The starting design is a nanobody (VHH) against the bacterial ribosomal silencing factor RsfS, and the model finds no reliable way to seat it on the target. Every structure and outcome here comes from prediction, with nothing measured.

Target sequence: MNFRNLAKECAGLALTKKAKEILILDIRKLTSITDYFVICNGRSNIHVETIAESIVSKLKGKGIRPLHIEGEKQAQWLLIDYVGVIVHVFYEPTRKFYGLEKLWVEGKKVKFQEGKRKKPKRSSKL

Starting nanobody: QVQLVESGGGLVQAGGSLRLSCAASGSISSFIAWGWYRQAPGKQRELVAAIILAGITLYADSVKGRFTLSRDNAKNTVYLQMNSLKPEDTAVYYCNVFQGGNYWGQGTQVTVSS

Predicted complex (target, then binder):
């Protein structure tokens, strides 16, 4: 499985549900825990749940299931573990409180919207 | 489900050191975050140091190089070694675990006199 492409797909799904501050970090040089973080915000606990459910449901339709999901009950910090990709969906104040994007200074930001000019005209490949 | 007990706070002169301990009781087999936050009077609670995903350690910029977070798995405890303490480090220090929910200790006072 190409985890870089999976991270971009997770970010795209979050975007379709209007997640805010979407960020992909390549952390392969920082840790062996995973390859990529996908980080985003919902504006409410219900919005956090909706973003996460959309990602899980769409990827399940492609035969991709998470190894683990954490934080579903409170939806303040929902974590979806796809092994080489960990998706973090935060209620925004919780994101700032834990400061997870401090890894951003040392991790490489991955662009997920740039250079895909074909995407709006071409729904054909996915 | 998880109880956190902090210890090791106190009064210390500037330049001194303290070691805070946070012992967890209950099941803490996998956690998203485990670490220390502080709140000075009239200020918002802020991150000091945390272990993320059982392997990544984050530090606030204001404490990097002076504070060291460590974990003893056998004792189910995290430690915050605080060196080169400054009066601005004066705060109540809270232990926090995020594991399906937020769990907080009651806090321990650290006071750094000039």
């Amino acid at each position: 499985m190409n985890f870089r492409n999976l991270a971009k797909e997770c970010a795209g799904l979050a975007l379709t549900k209007k997640a805010k501050e979407i960020l992909i970090l390549d952390i392969r040089k920082l840790t062996s825990i995973t390859d990529y973080f996908v980080i985003c915000n919902g504006r409410s606990n219900i919005h956090v749940e909706t973003i996460a459910e959309s990602i899980v449901s769409k990827l399940k339709g492609k035969g991709i299931r998470p190894l683990h999901i954490e934080g579903e009950k409170q939806a303040q910090w929902l974590l979806i573990d796809y092994v080489g990709v960990i998706v973090h969906v935060f209620y925004e104040p919780t994101r700032k409180f834990y400061g997870l994007e401090k890894l951003w200074v040392e991790g490489k930001k991955v662009k997920f919207q740039e250079g895909k000019r074909k995407k709006p005209k071409r729904s054909s490949k996915l | 489900q998880v109880q956190l007990v902090e210890s090791g706070g106190g009064l210390v002169q500037a330049g001194g050191s303290l070691r805070l301990s946070c012992a967890a009781s209950g099941s803490i087999s996998s956690f998203i975050a485990w670490g220390w936050y502080r709140q000075a009077p009239g200020k918002q609670r802020e991150l000091v140091a945390a272990i993320i995903l059982a392997g990544i350690t984050l530090y606030a910029d204001s404490v990097k190089g002076r504070f060291t977070l460590s974990r003893d798995n056998a004792k189910n405890t995290v430690y915050l070694q605080m060196n080169s303490l400054k009066p601005e480090d004066t705060a109540v220090y809270y232990c926090n675990v995020f594991q399906g929910g937020n769990y907080w200790g009651q806090g321990t006072q650290v006071t750094v006199s000039s």

Residues are numbered sequentially along each chain, without an antibody scheme. All changes are to the binder, and each step is compared with the parent sequence, the best design up to that point.

## Step 1: A54P

A54P puts proline into CDR2, where the alanine has no dependable contacts to describe. Predicted binding is improved, and the change is kept. The nanobody now has a defined pose, with P54 against target I33 and I86. The ring probably stiffens the loop while offering these isoleucines a nonpolar surface.

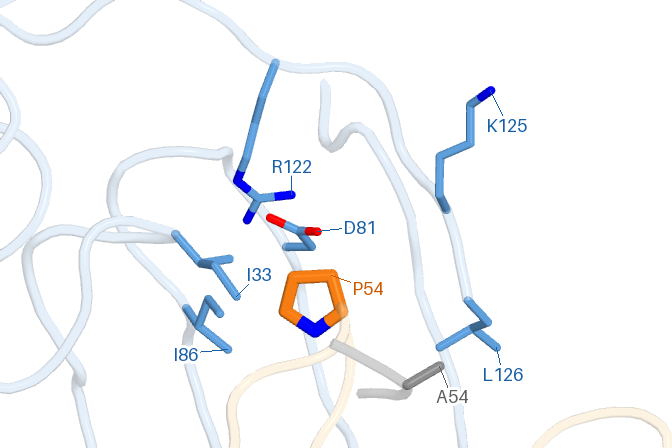
A54P near target I33, D81 and I86, with the old side chain gray, the new one orange and target residues blue. Here and below, any dashes link polar atoms that lie close in one sampled model; the text counts only contacts that most of the models share.

## Step 2: S30M and G101Y

S30M replaces a CDR1 serine that hydrogen-bonds to target E70, and G101Y a CDR3 glycine that grazes target Q76. The variant is far less likely to bind, by the model, and is dropped. No reliable pose remains. Methionine cannot supply the hydrogen bond and tyrosine may crowd the loop, but their effects cannot be separated.

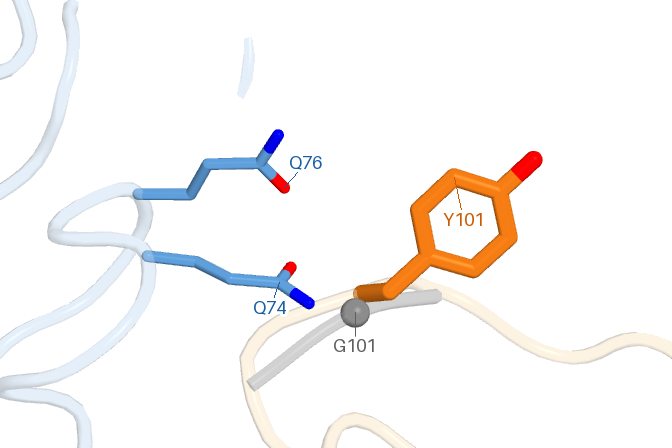
G101Y beside target Q74 and Q76.

## Step 3: I32V and G101S

I32V shortens a CDR1 side chain lying against target E70 and W77, while G101S adds a hydroxyl-bearing side chain near target Q76. Predicted binding is sharply reduced, so the parent sequence stays. The model cannot place this variant confidently. Valine may fall short of the tryptophan, though the serine could also be responsible.

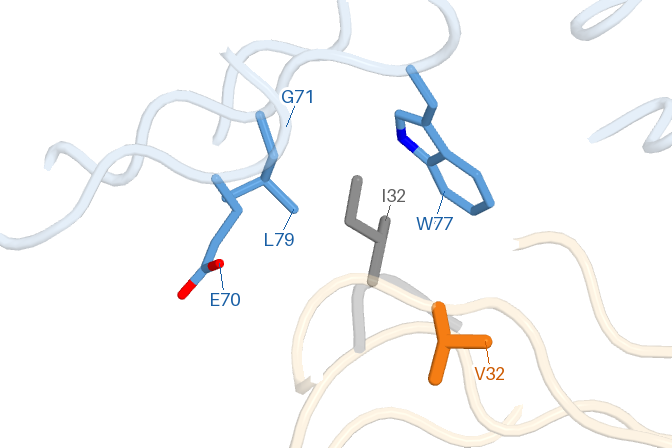
I32V with target E70, G71, W77 and L79.

## Step 4: S30N and N102P

S30N alters the hydrogen-bond partner of target E70. N102P replaces a CDR3 asparagine that rests on target Y98 and hydrogen-bonds to it. The modelled interface improves, and both changes carry forward. N30 simply leans on E70, and P102 only brushes target Q76 and Y98. With both hydrogen bonds gone, the contacts do not explain the gain; proline may help by restraining CDR3.

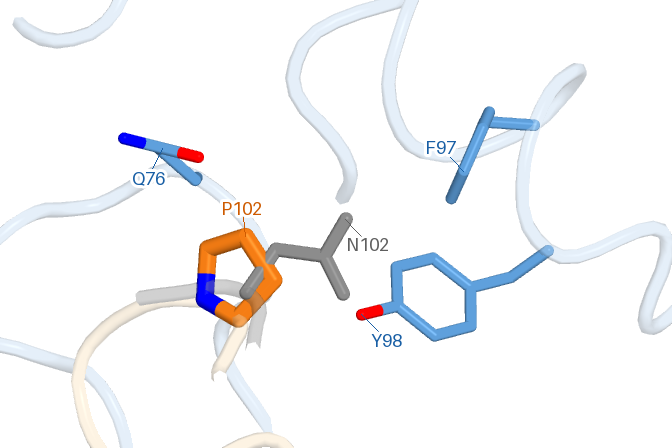
N102P near target Q76, F97 and Y98.

## Step 5: I32M and A33I

In CDR1, I32M replaces an isoleucine now touching target E70, W77 and L79, and A33I enlarges an alanine on W77. Predicted binding is reduced, and neither is kept. The new isoleucine reaches target W77, L100 and L103, but M32 only skims W77.

The pose shifts. Binder S29 gains a hydrogen bond to target E70, and binder F31 meets target I33 and F37, while binder L47, P54 and I56 lose target L103, I86 and T31 respectively. The displaced packing apparently outweighs the additions.

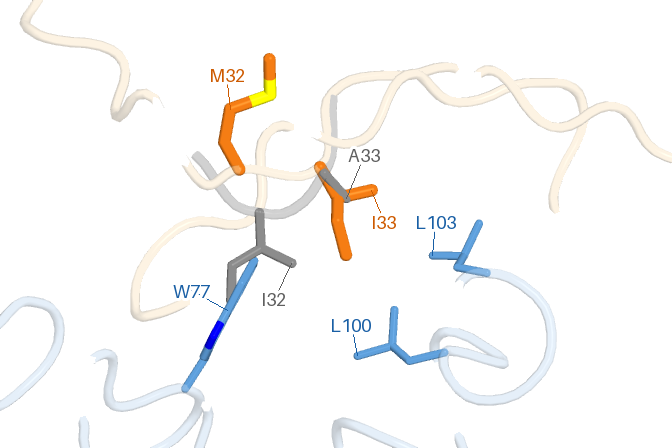
I32M and A33I with target W77, L100 and L103.

## Step 6: L53S and G100N

L53S swaps a CDR2 leucine in light contact with target H68 and L79. G100N replaces a CDR3 glycine that just reaches target Q74. By the model, this design is more likely to bind, and it becomes the parent sequence. S53 hydrogen-bonds to target H68, while N100 lies against target K73 and Q74 and hydrogen-bonds to the K73 backbone. Both turn marginal contacts into specific polar ones, so either may contribute.

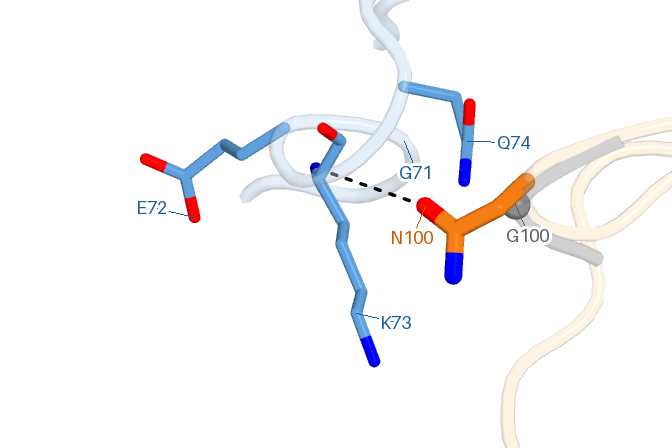
G100N beside the target loop from G71 to Q74.

## Step 7: A33P

A33P acts alone on the CDR1 alanine resting on target W77. The modelled interface deteriorates badly, and alanine stays. Proline still touches W77, but the pose moves: binder I32 leaves target E70 and W77, binder L47 leaves target L100, and binder F31 settles on target I33, T34 and I86. Proline lacks a backbone NH and probably distorts the strand leaving CDR1.

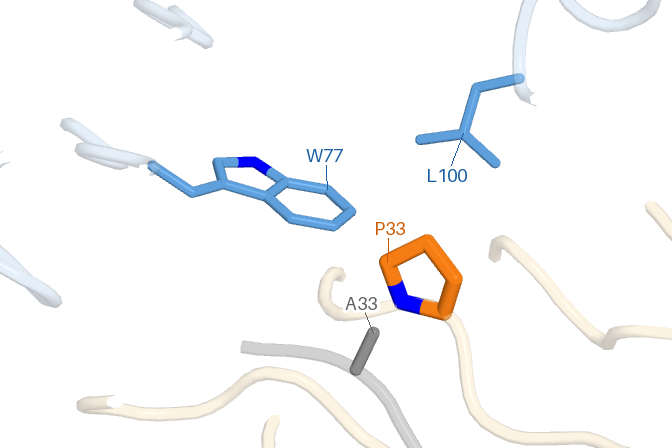
A33P with target W77 and L100.

## Step 8: N30S, A33L and G101A

N30S returns serine to the position against target E70, A33L lengthens the side chain on target W77, and G101A adds a methyl group near target Q76. Predicted binding is improved, and all three are retained. S30 regains its hydrogen bond, L33 spans target W77, Y98 and L100, and A101 lightly touches target Q74 and Q76. Leucine plausibly fills a hydrophobic hollow without the backbone constraints of isoleucine or proline, though its share of the gain is not isolated.

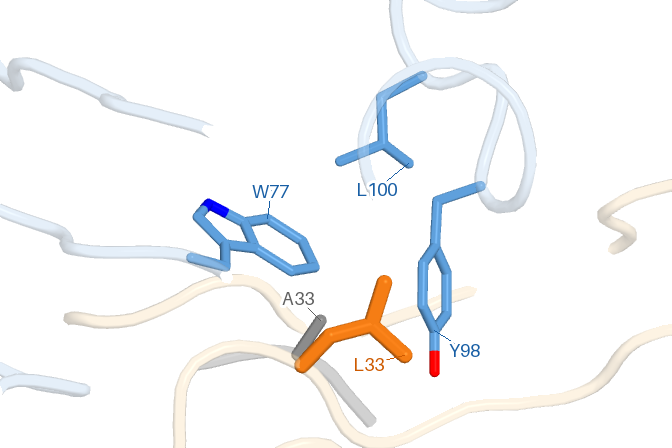
A33L among target W77, Y98 and L100.

## Step 9: L58F, Y59Q and F98Y

L58F and Y59Q alter CDR2, where the leucine sits on target L103 and W104 and the tyrosine grazes L103. F98Y adds a hydroxyl to a CDR3 ring contacting target Q76, W77, T94 and Y98. This variant is less likely to bind, by the model, and is set aside.

F58 keeps only L103, Q59 has no stable contact, and the new tyrosine keeps only target W77 and Y98. Binder L47 also loses target L103, and binder N96 loses its bond and packing with target Y98. The larger side chains may fit these surfaces less closely.

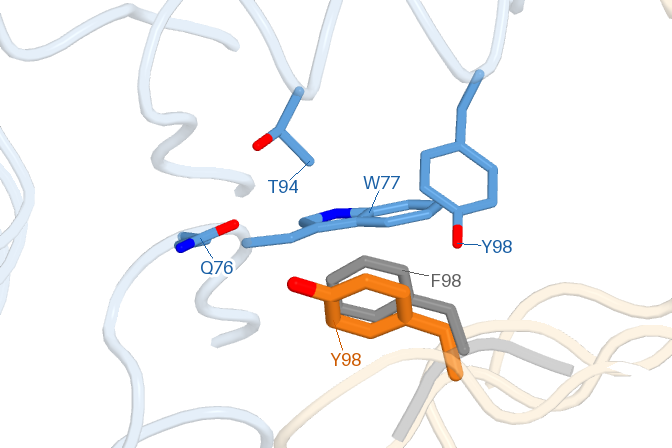
F98Y with target Q76, W77, T94 and Y98.

## Step 10: F31L, P54L and I56Y

F31L changes a CDR1 residue at the edge of target E70. In CDR2, P54L replaces the proline on target I33 and I86, and I56Y the isoleucine on target T31, I33, T34 and F37. Predicted binding is greatly reduced, with no credible pose, and the parent sequence stands. Losing the proline is a likely cause, given step 1, but tyrosine may also be too bulky.

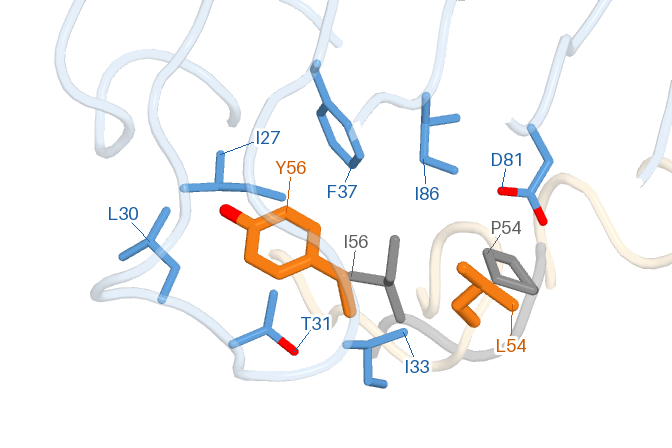
I56Y and P54L near target T31, I33, F37 and I86.

## Step 11: L33Q and P102D

L33Q puts an amide where leucine meets target W77, Y98 and L100. P102D puts a charge where proline brushes target Q76 and Y98. The model finds the variant much less likely to bind, and it is discarded. Its placement becomes uncertain, perhaps because glutamine suits the hydrophobic hollow poorly or because CDR3 loses rigidity.

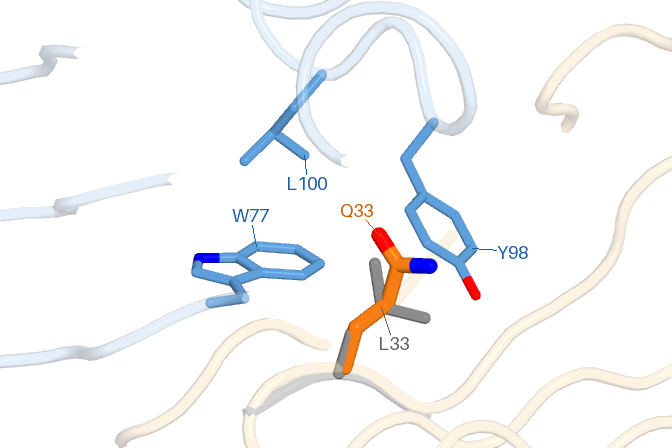
L33Q among target W77, Y98 and L100.

## Step 12: G55L

G55L gives a side chain to a CDR2 glycine in faint contact with target I33. The modelled interface deteriorates, so glycine remains. Leucine touches I33 just as faintly, leaving the result unexplained by contacts. The turn may need backbone angles that glycine adopts most easily.

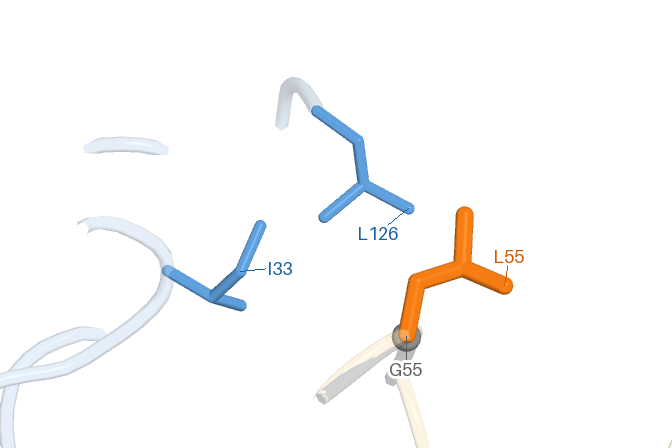
G55L near target I33 and L126.

## Step 13: P54M and I56V

P54M replaces the proline on target I33 and I86, and I56V trims the isoleucine on target T31, I33, T34 and F37. Predicted binding is reduced, and both are rejected. M54 contacts target H68 instead, and V56 loses T34. Binder S53 picks up target L79, while binder F98 loses target T94. CDR2 seems to cover its nonpolar patch less well.

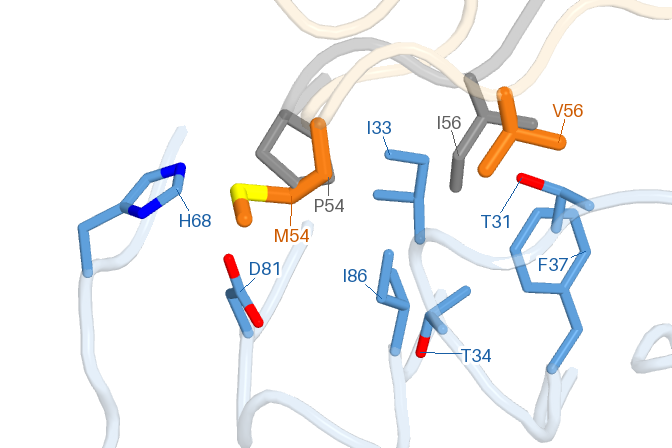
I56V and P54M with target T31, I33, T34, F37, H68 and I86.

## Step 14: I56L and A101V

I56L moves the branch of the side chain on target T31, I33, T34 and F37. A101V enlarges the alanine bordering target Q74 and Q76. Predicted binding is essentially unchanged, and the parent sequence is retained. L56 holds only T31 and F37, while V101 presses more closely on Q74. The effects may cancel, or both may be small.

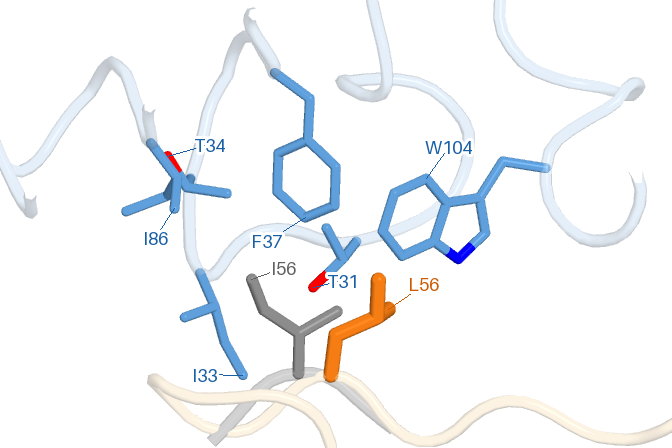
I56L with target T31, I33, T34 and F37.

## Step 15: I52L, N96R and N100L

I52L changes a CDR2 residue loosely touching target W77, L79, H88 and L100. N96R and N100L replace CDR3 asparagines: N96 hydrogen-bonds to target Y98, and N100 to the target K73 backbone while lying along G71, K73 and Q74. The modelled interface deteriorates severely, and none is kept. No dependable pose emerges. Leucine cannot make the asparagine's hydrogen bond and arginine may be too long, but no single cause is established.

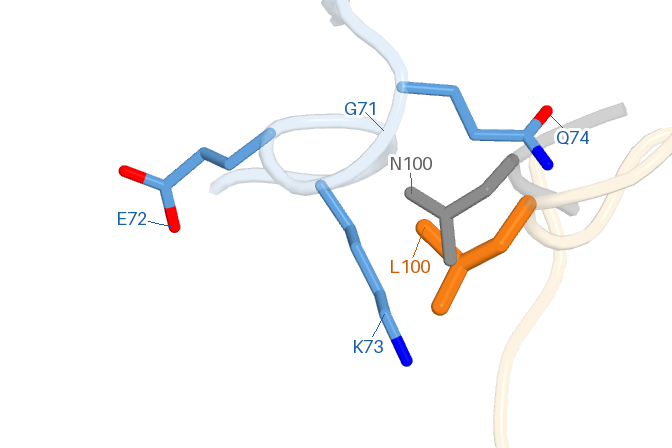
N100L beside target G71, E72, K73 and Q74.

## Step 16: F98T and N100T

F98T removes the ring contacting target Q76, W77, T94 and Y98, and N100T shortens the residue bonded to the target K73 backbone. The design is less likely to bind, by the model, so the parent sequence holds. T98 hydrogen-bonds to target Y98 and rests on it alone, while T100 keeps only target Q74. Binder I32 loses target L79, binder L58 loses target W104, and binder N96 loses its bond to target Y98. Threonine probably lacks the reach these positions need.

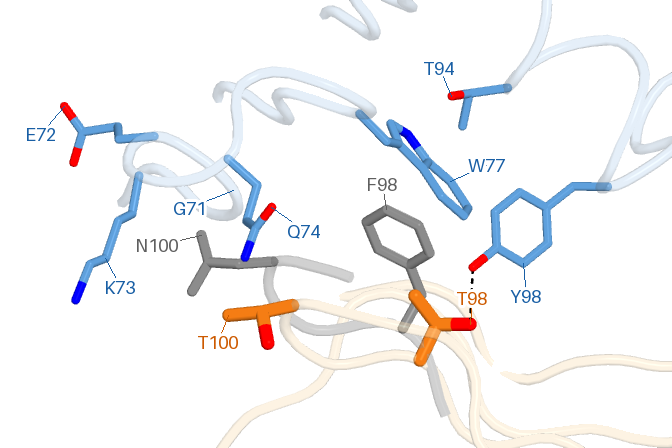
N100T and F98T with target G71 to Q74, W77, T94 and Y98.

## What the predictions favor

The best design comes from step 8 and carries A33L, L53S, A54P, G100N, G101A and N102P. It is far more likely to bind than the start, by the model, although confidence in its interface is only moderate.

Final sequence: QVQLVESGGGLVQAGGSLRLSCAASGSISSFILWGWYRQAPGKQRELVAAIISPGITLYADSVKGRFTLSRDNAKNTVYLQMNSLKPEDTAVYYCNVFQNAPYWGQGTQVTVSS

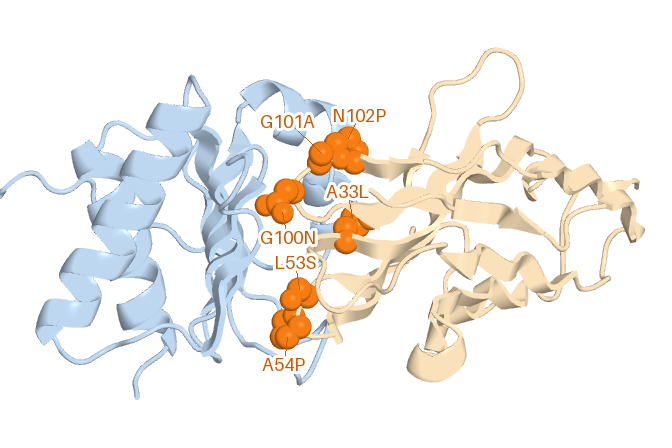
The whole final complex, with the target pale blue, the binder pale orange and side chains that differ from the start as orange spheres.

The predictions favor nonpolar side chains around target W77, Y98 and L100, supplied by binder I32, L33 and F98. On the patch formed by target T31, I33, T34, F37 and I86, they favor binder P54, a glycine at 55, and isoleucine or possibly leucine at 56. Binder L47 and L58 cover target L103, with L58 also reaching target W104.

Small polar groups suit the surrounding sites: binder S30 pairs with target E70, S53 with target H68, N96 with target Y98, and N100 with the target K73 backbone. In the untested framework, binder Y37 bonds to the target Y98 backbone, binder W104 rests on target F97, and binder K64 forms a salt bridge with target E106, which also lies near the like-charged binder D61. Binder position 101 accepts alanine or valine, beside a proline at 102.

The clearest things to avoid are proline at binder position 33 and leucine at 55, each tested alone. Combined changes also caution against glutamine at 33, tyrosine at 56, serine or tyrosine at 101, and replacing binder I32, P54, F98 or the CDR3 asparagines.